# Editing a nanobody against a bacterial nucleotidyl transferase domain

The surface this nanobody covers combines an exposed strand, hydrophobic patches on neighboring helices, and a cluster of charged side chains. It belongs to a bacterial polymerase nucleotidyl transferase domain-containing protein. All structures and binding outcomes here are computer predictions, not measurements.

Target sequence: MTPELARYLEEALGRLRAALDLEAIYLFGSHARGTADRRSDLDLLVVARTPLPPLERIGLVLELLQDAPLPVEAIVLTPEEFQERRDLPFLQGVLREAKPIYERGKAPT

Starting nanobody: QLQLVESGGGLVQAGGSMRLSCAASRNIINSIIGWHRQAPGKQRELVAKIGLRSTDYADSVKGRFTISRDNTKNTVYLQMNSLKVEDTAVYYCAALDLETYDEYWGQGTQVTVSS

This is the structural model for those sequences.
Amino acid sequence: MTPELARYLEEALGRLRAALDLEAIYLFGSHARGTADRRSDLDLLVVARTPLPPLERIGLVLELLQDAPLPVEAIVLTPEEFQERRDLPFLQGVLREAKPIYERGKAPT
Amino acid sequence: QLQLVESGGGLVQAGGSMRLSCAASRNIINSIIGWHRQAPGKQRELVAKIGLRSTDYADSVKGRFTISRDNTKNTVYLQMNSLKVEDTAVYYCAALDLETYDEYWGQGTQVTVSS
Repeated sequence: MTPELARYLEEALGRLRAALDLEAIYLFGSHARGTADRRSDLDLLVVARTPLPPLERIGLVLELLQDAPLPVEAIVLTPEEFQERRDLPFLQGVLREAKPIYERGKAPT
Repeated sequence: QLQLVESGGGLVQAGGSMRLSCAASRNIINSIIGWHRQAPGKQRELVAKIGLRSTDYADSVKGRFTISRDNTKNTVYLQMNSLKVEDTAVYYCAALDLETYDEYWGQGTQVTVSS
């Protein structure tokens, strides 16, 4: 991960925490695997408490990150949805490669 | 309810090419679509996915496979070039609906790469 992207993600975390009741944010895809190149998208799995429907959550996240230096893809689940779906085959595959950027109640590593 | 039907699989020699199709029973504009594969005795793995704004590929297929979608035909494609024996697997089309977070899976199509 470039220093530029790392600095952007710290700022993005601040915005997301201010706008959402965040439980966690995970990076997935090529950036999580360490195989990203210049054209790779930023794939985020956001876990947050929210009354919004799923597409509106995604829209909010993408709006907050509209200045990202690369395209952003987001999946935004409530904690309940996350627990219900994390063992289903599609999302299980996402989570196998996922790396936490933020987890509530955990020290940064 | 979303139905996914894969087609285009079969037998191909190593170094060859094959194109898989995944036809959806309704529009998939707000879905992440993925191709997964499972070889005998192995775990199912994501091969490629195409989201609203992004594509991603397993490292083992980068540069050889290309995922694309045609939303007007509700169809997703996997172009597979420079095929290797280790690409032999059942290939499944899957969708994650971003309005409901429901998952949908096709029945799979066999791809066999002979040396």

Numbering runs sequentially along each chain, without an antibody scheme. Each mutant edits the working design, the best nanobody so far.

## Methionine in place of Asn30, tyrosine in place of Ala95

Asn30 in CDR1 rests against target Leu55, while Ala95 in CDR3 grazes target Phe90. With both edits applied, predicted binding is reduced. Met30 keeps the same partner and Tyr95 finds no steady one, so the added bulk seems to buy nothing.

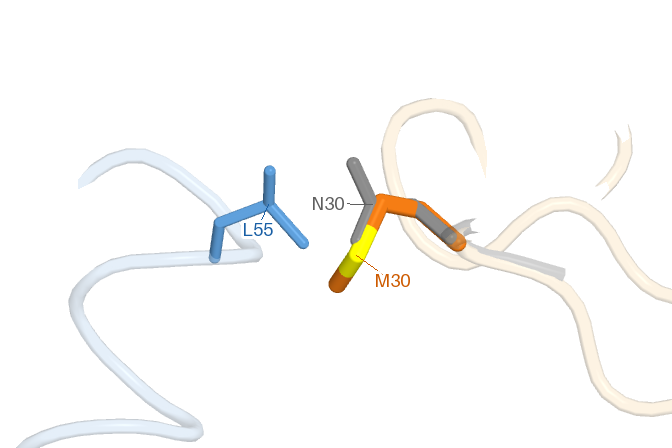
Methionine in place of Asn30 beside target Leu55, with the old side chain gray, the new orange and the target blue. In every panel, a dashed line is a polar contact in that particular model; some don't hold up in repeat predictions, and the text doesn't count them.

## Threonine in place of Lys49, methionine in place of Tyr101

Lys49 in CDR2 touches target Phe28 and forms a salt bridge with Asp43. Tyr101 in CDR3 lies among target Pro54, Ile75, Leu77 and Arg85, hydrogen-bonding to Val76's backbone. Once these edits are made, the modelled interaction is severely undermined. No reliable pose emerges, and either loss could be responsible.

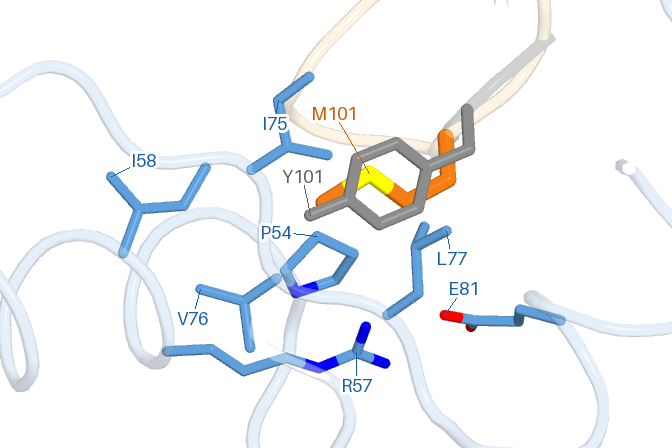
Methionine in place of Tyr101, near target Pro54, Val76 and Leu77.

## Phenylalanine in place of Leu98, leucine in place of Glu103

In CDR3, Leu98 touches target Ile58, and Glu103 hydrogen-bonds to the backbone of target Phe90 and Leu91. Where these edits are made, predicted affinity plunges. The pose becomes uncertain. Leucine cannot make those hydrogen bonds, though the larger Phe98 may share the blame.

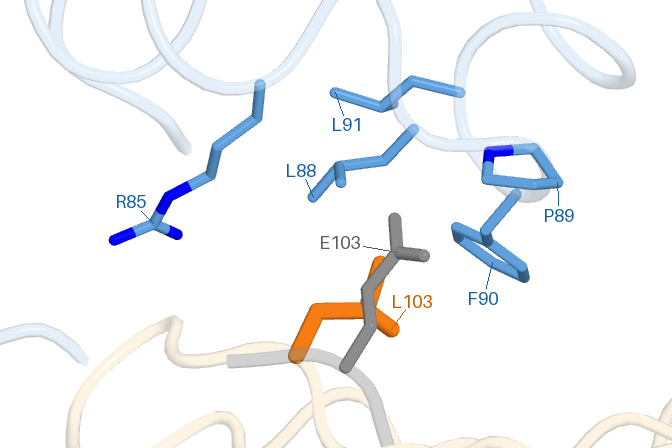
Leucine in place of Glu103, near target Phe90 and Leu91.

## Tryptophan in place of Lys49, lysine in place of Tyr101

Lys49 pairs with target Asp43, and Tyr101 bonds to target Val76. This mutant is predicted to bind less tightly than the working design. Trp49 meets target Phe28, Asp43 and Glu73 without a salt bridge, while Lys101 loses the Val76 bond and approaches the target's like-charged Arg57. Either charge change could hurt.

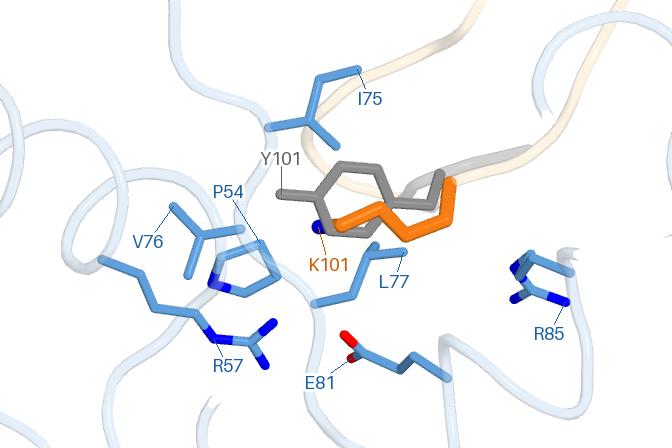
Lysine in place of Tyr101, near target Arg57, Leu77 and Arg85.

## Tyrosine in place of Glu99

Glu99 in CDR3 leans on target Leu55. If this edit goes ahead, the working design is expected to remain the better binder. Tyr99 only brushes target Pro54 and Leu55, and the lost packing may outweigh a new salt bridge from binder Asp102 to target Arg85.

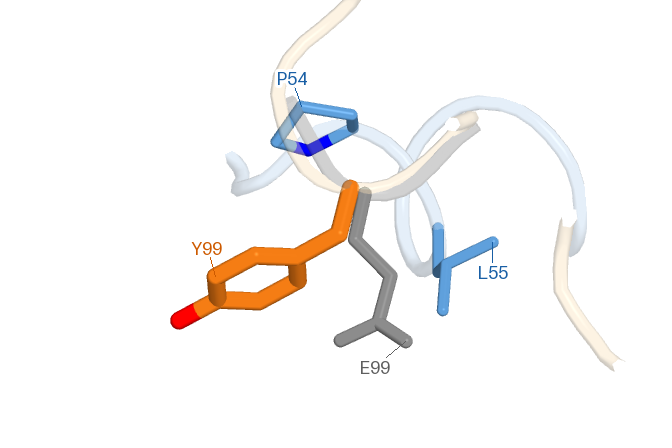
Tyrosine in place of Glu99, near target Pro54 and Leu55.

## Serine in place of Asp56

Asp56 in CDR2 forms a salt bridge with target Arg33, close to the target's acidic Asp43. With serine applied, computed binding is greatly reduced. No dependable pose remains, suggesting that the bridge matters more than the nearby repulsion.

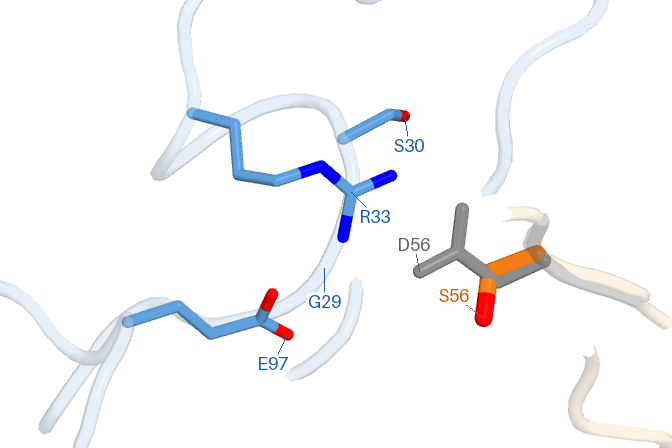
Serine in place of Asp56, laid onto the earlier pose near target Arg33 and Glu97.

## Phenylalanine in place of Ala94, glutamate in place of Tyr101

Ala94 in CDR3 touches target Phe90, while Tyr101 covers target Ile75 through Leu77. Once both edits are made, the predicted interaction is strengthened, and both carry forward.

Phe94 still meets Phe90. Glu101 gives up the Val76 bond but forms a salt bridge with target Arg57, despite the target's Glu81 nearby. Binder Gln43 and Arg44 also reach target Arg96. The new charge pair is a plausible cause, although neither edit is tested alone.

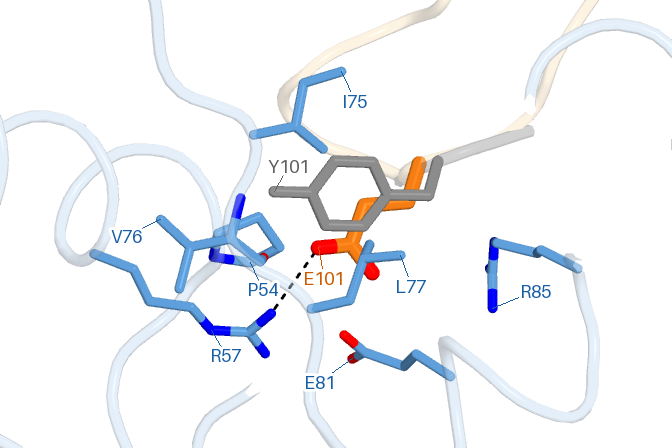
Glutamate in place of Tyr101, near target Arg57, Glu81 and Arg85.

## Asparagine in place of Gly51, aspartate in place of Glu101

Gly51 in CDR2 skims target Glu73, and Glu101 pairs with target Arg57. Where these edits are made, modelled affinity falls steeply. The pose is unresolved. Aspartate may be too short for the bridge, or asparagine may crowd the loop.

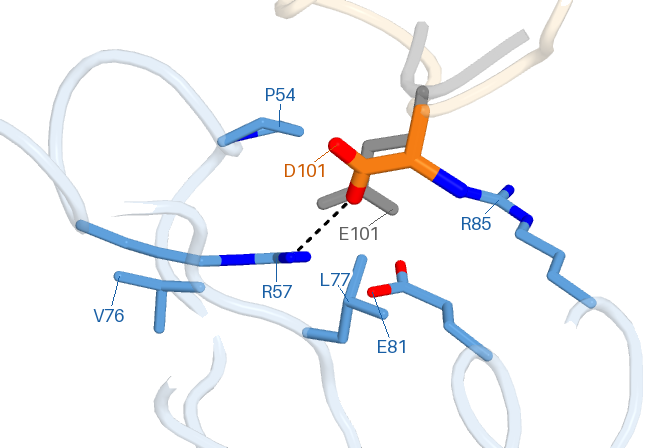
Aspartate in place of Glu101, near target Arg57 and Arg85.

## Arginine in place of Lys49

Lys49 holds its salt bridge to target Asp43. The arginine mutant is predicted to bind more tightly and becomes the working design. Arg49 keeps the bridge and lies against target Phe28, while binder Ser54 and Thr55 gain hydrogen bonds to target Asp43 and Asp41, respectively. Arginine's broad, flat tip probably supplies both charge and packing.

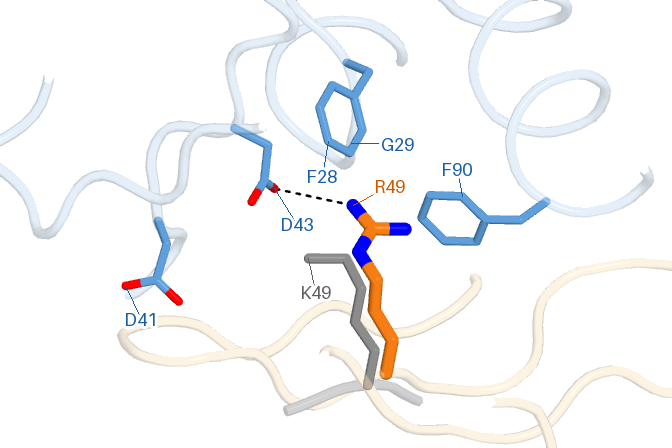
Arginine in place of Lys49, near target Phe28 and Asp43.

## Arginine in place of Leu52

Leu52 in CDR2 hydrogen-bonds through its backbone to target Glu73. If this edit goes ahead, the working design is expected to be roughly matched. Arg52 makes the same bond, which likely explains the tolerance. The working design keeps leucine.

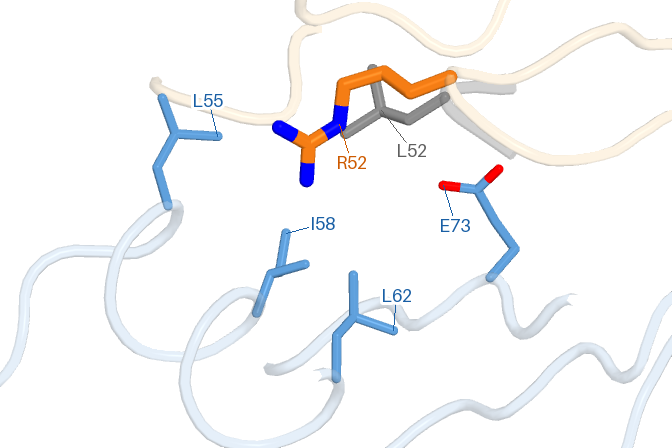
Arginine in place of Leu52, near target Ile58 and Glu73.

## Isoleucine in place of Arg53

Arg53 in CDR2 lies against target Leu62, and its backbone bonds to target Glu73. With isoleucine applied, predicted binding is sharply reduced. Ile53 hardly reaches the target strand, and binder Thr55 loses its bond to target Asp41. A short, branched side chain may unseat this stretch.

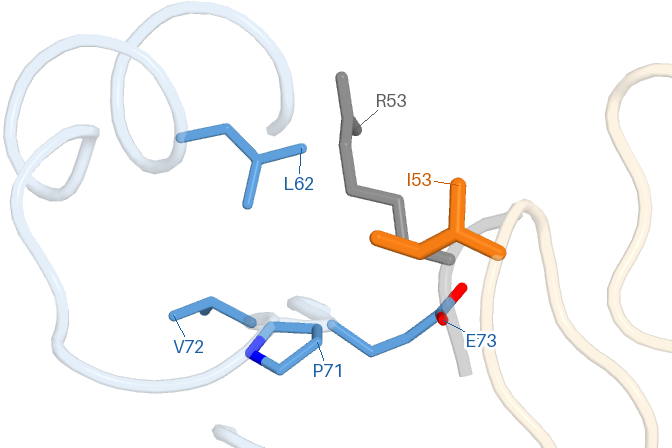
Isoleucine in place of Arg53, near target Leu62, Val72 and Glu73.

## Tryptophan in place of Glu103

Glu103 touches target Leu88 and bonds to the backbone of target Phe90. Once tryptophan is introduced, the computed interaction is badly undermined. No clear pose forms. Glutamate probably caps the exposed backbone amides at the start of a target helix, which neither tryptophan nor leucine can do.

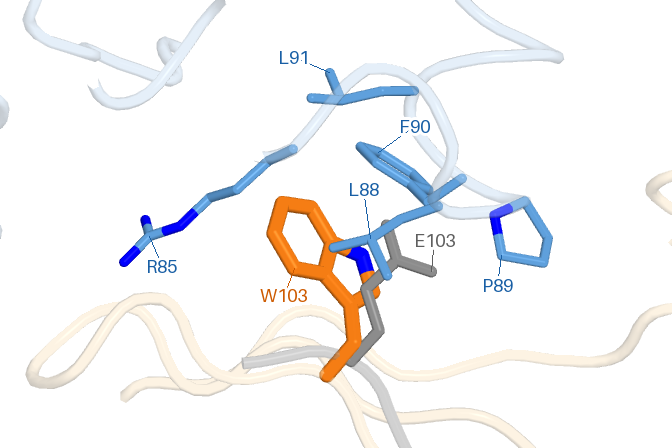
Tryptophan in place of Glu103, near target Leu88, Pro89 and Phe90.

## Asparagine in place of Arg49

Arg49 engages target Phe28 and Asp43. Where this edit is made, predicted affinity drops a long way. Asn49 loses both partners and merely grazes target Phe90, apparently lacking the necessary reach and charge.

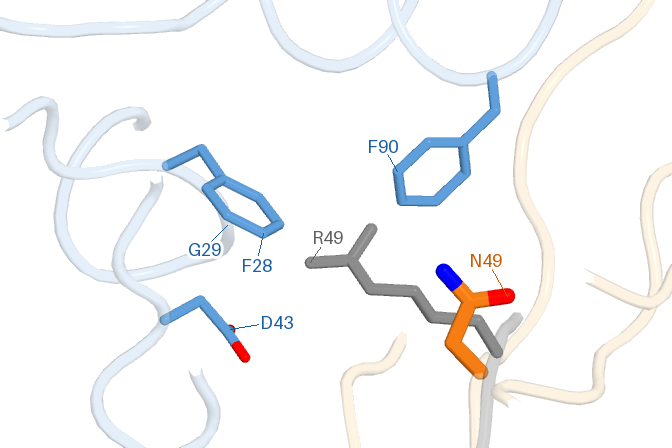
Asparagine in place of Arg49, near target Phe28, Asp43 and Phe90.

## Asparagine in place of Asp56

Asp56 pairs with target Arg33, near the target's Asp43 and Glu97. This mutant is predicted to bind far less tightly. Asn56 hydrogen-bonds to Asp43 but loses the salt bridge. Since the side chain's size is nearly unchanged, charge looks decisive.

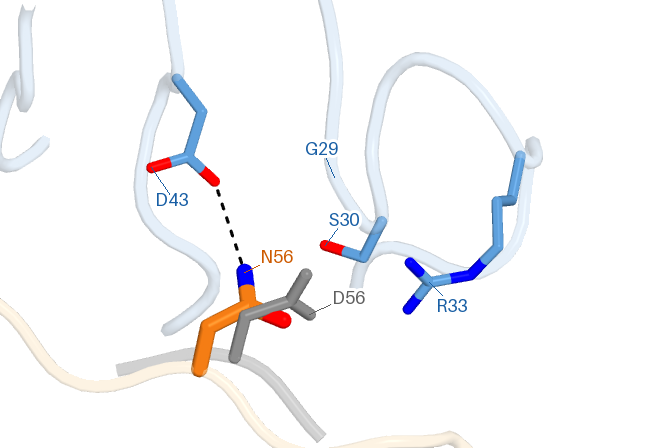
Asparagine in place of Asp56, near target Arg33 and Asp43.

## Lysine in place of Ser54, histidine in place of Asp56

Ser54 in CDR2 hydrogen-bonds to target Asp43 and Glu73, while Asp56 holds target Arg33. If these edits go ahead, the working design is expected to be much the better binder. No trustworthy pose appears. Losing the aspartate could suffice, leaving lysine's effect unknown.

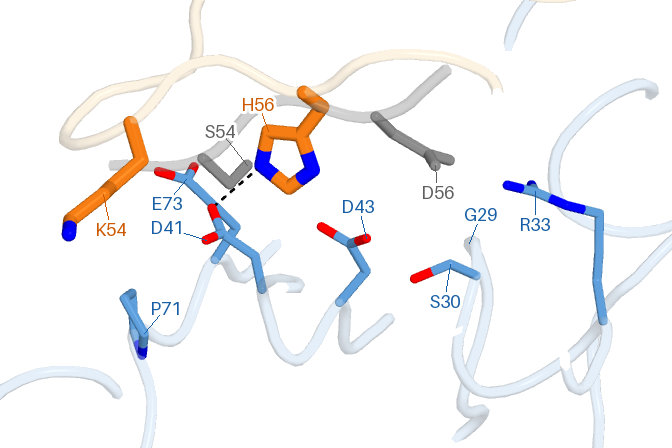
Lysine in place of Ser54 and histidine in place of Asp56, near target Arg33, Asp43 and Glu73.

## Tyrosine in place of Ile32, arginine in place of Leu52

Ile32 in CDR1 touches target Ile75, and Leu52's backbone bonds to target Glu73. With both edits applied, modelled binding is reduced. Tyr32 adds contacts with target Glu73 and Phe90, but Arg52 lacks the backbone bond and other CDR2 contacts lapse. Because Arg52 alone is tolerated, the bulky tyrosine probably displaces that loop.

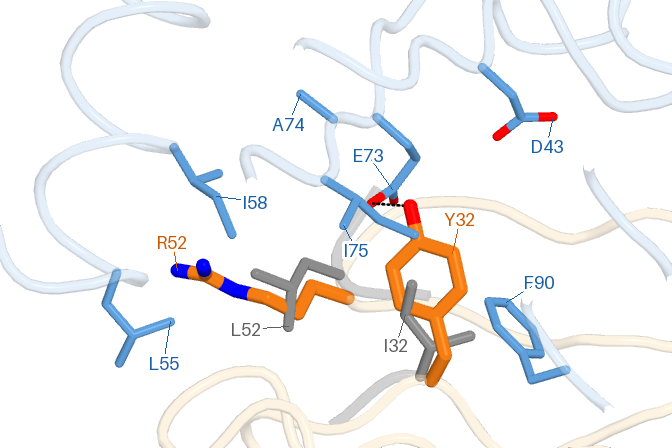
Tyrosine in place of Ile32 and arginine in place of Leu52, near target Glu73, Ile75 and Phe90.

## Arginine in place of Leu52, alanine in place of Phe94

Leu52 bonds to target Glu73, and Phe94 rests on target Phe90. Once these edits are made, the predicted interaction is strengthened, and both are kept.

Both contacts persist, and binder Ile32 now reaches Glu73 and Phe90 too, although binder Arg49 loses its bridge to target Asp43 and nears target Arg33. Arg52 alone makes little difference, so alanine appears responsible in this background, perhaps by letting its neighbors settle around Phe90.

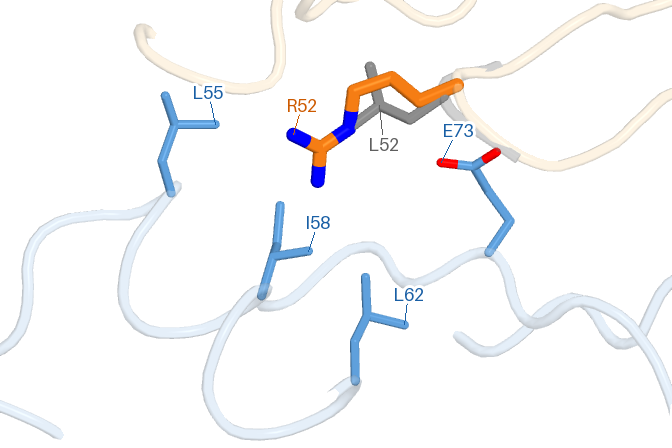
Arginine in place of Leu52, near target Leu55, Ile58 and Glu73.

## Serine in place of Gly51, tyrosine in place of Glu101

Gly51 lightly contacts target Glu73, and Glu101 pairs with target Arg57. Where these edits are made, computed affinity declines. Ser51 hydrogen-bonds to Glu73 and Tyr101 to target Val76, but the Arg57 bridge and binder Arg52's backbone bond disappear. Either loss could outweigh the gains.

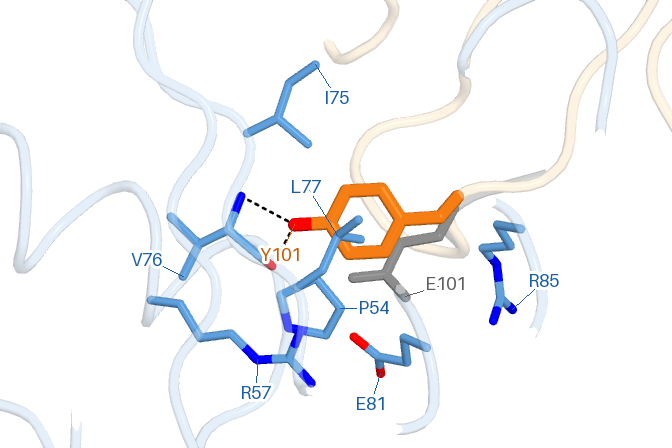
Tyrosine in place of Glu101, near target Arg57, Val76 and Arg85.

## What this target wants from a binder

The best design has arginine in place of both Lys49 and Leu52, and glutamate in place of Tyr101. It is predicted to bind far better than the start, with a confidently modelled interface.

Final nanobody: QLQLVESGGGLVQAGGSMRLSCAASRNIINSIIGWHRQAPGKQRELVARIGRRSTDYADSVKGRFTISRDNTKNTVYLQMNSLKVEDTAVYYCAALDLETEDEYWGQGTQVTVSS

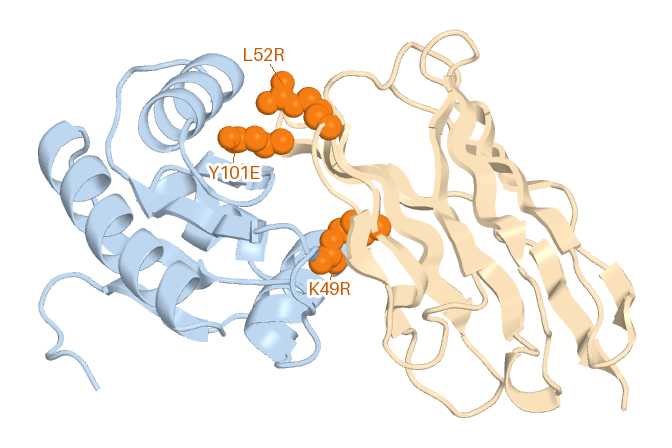
The final complex, with the target pale blue, the binder pale orange and side chains that differ from the start as orange spheres.

In CDR2, the predictions favor a long, positive arginine at 49, which ends up against target Phe28 and Phe90 and paired with target Glu97. They also favor aspartate at 56 facing target Arg33, and arginine at 53 within the stretch whose backbone bonds to target Glu73.

In CDR3, they favor glutamate at 103 for the backbone of target Phe90 and Leu91. Glutamate at 101 appears to suit target Arg57, though that evidence comes from paired edits. Modest hydrophobic side chains, the binder's Ile32, Ala94 and Leu96, cover the target's Ile75 and Phe90 patch.

The predictions argue against removing the charge at binder positions 49, 56 or 103, placing isoleucine at 53, or putting tyrosine at 99 and probably 32. On this surface, they generally reward well-placed charge over added bulk.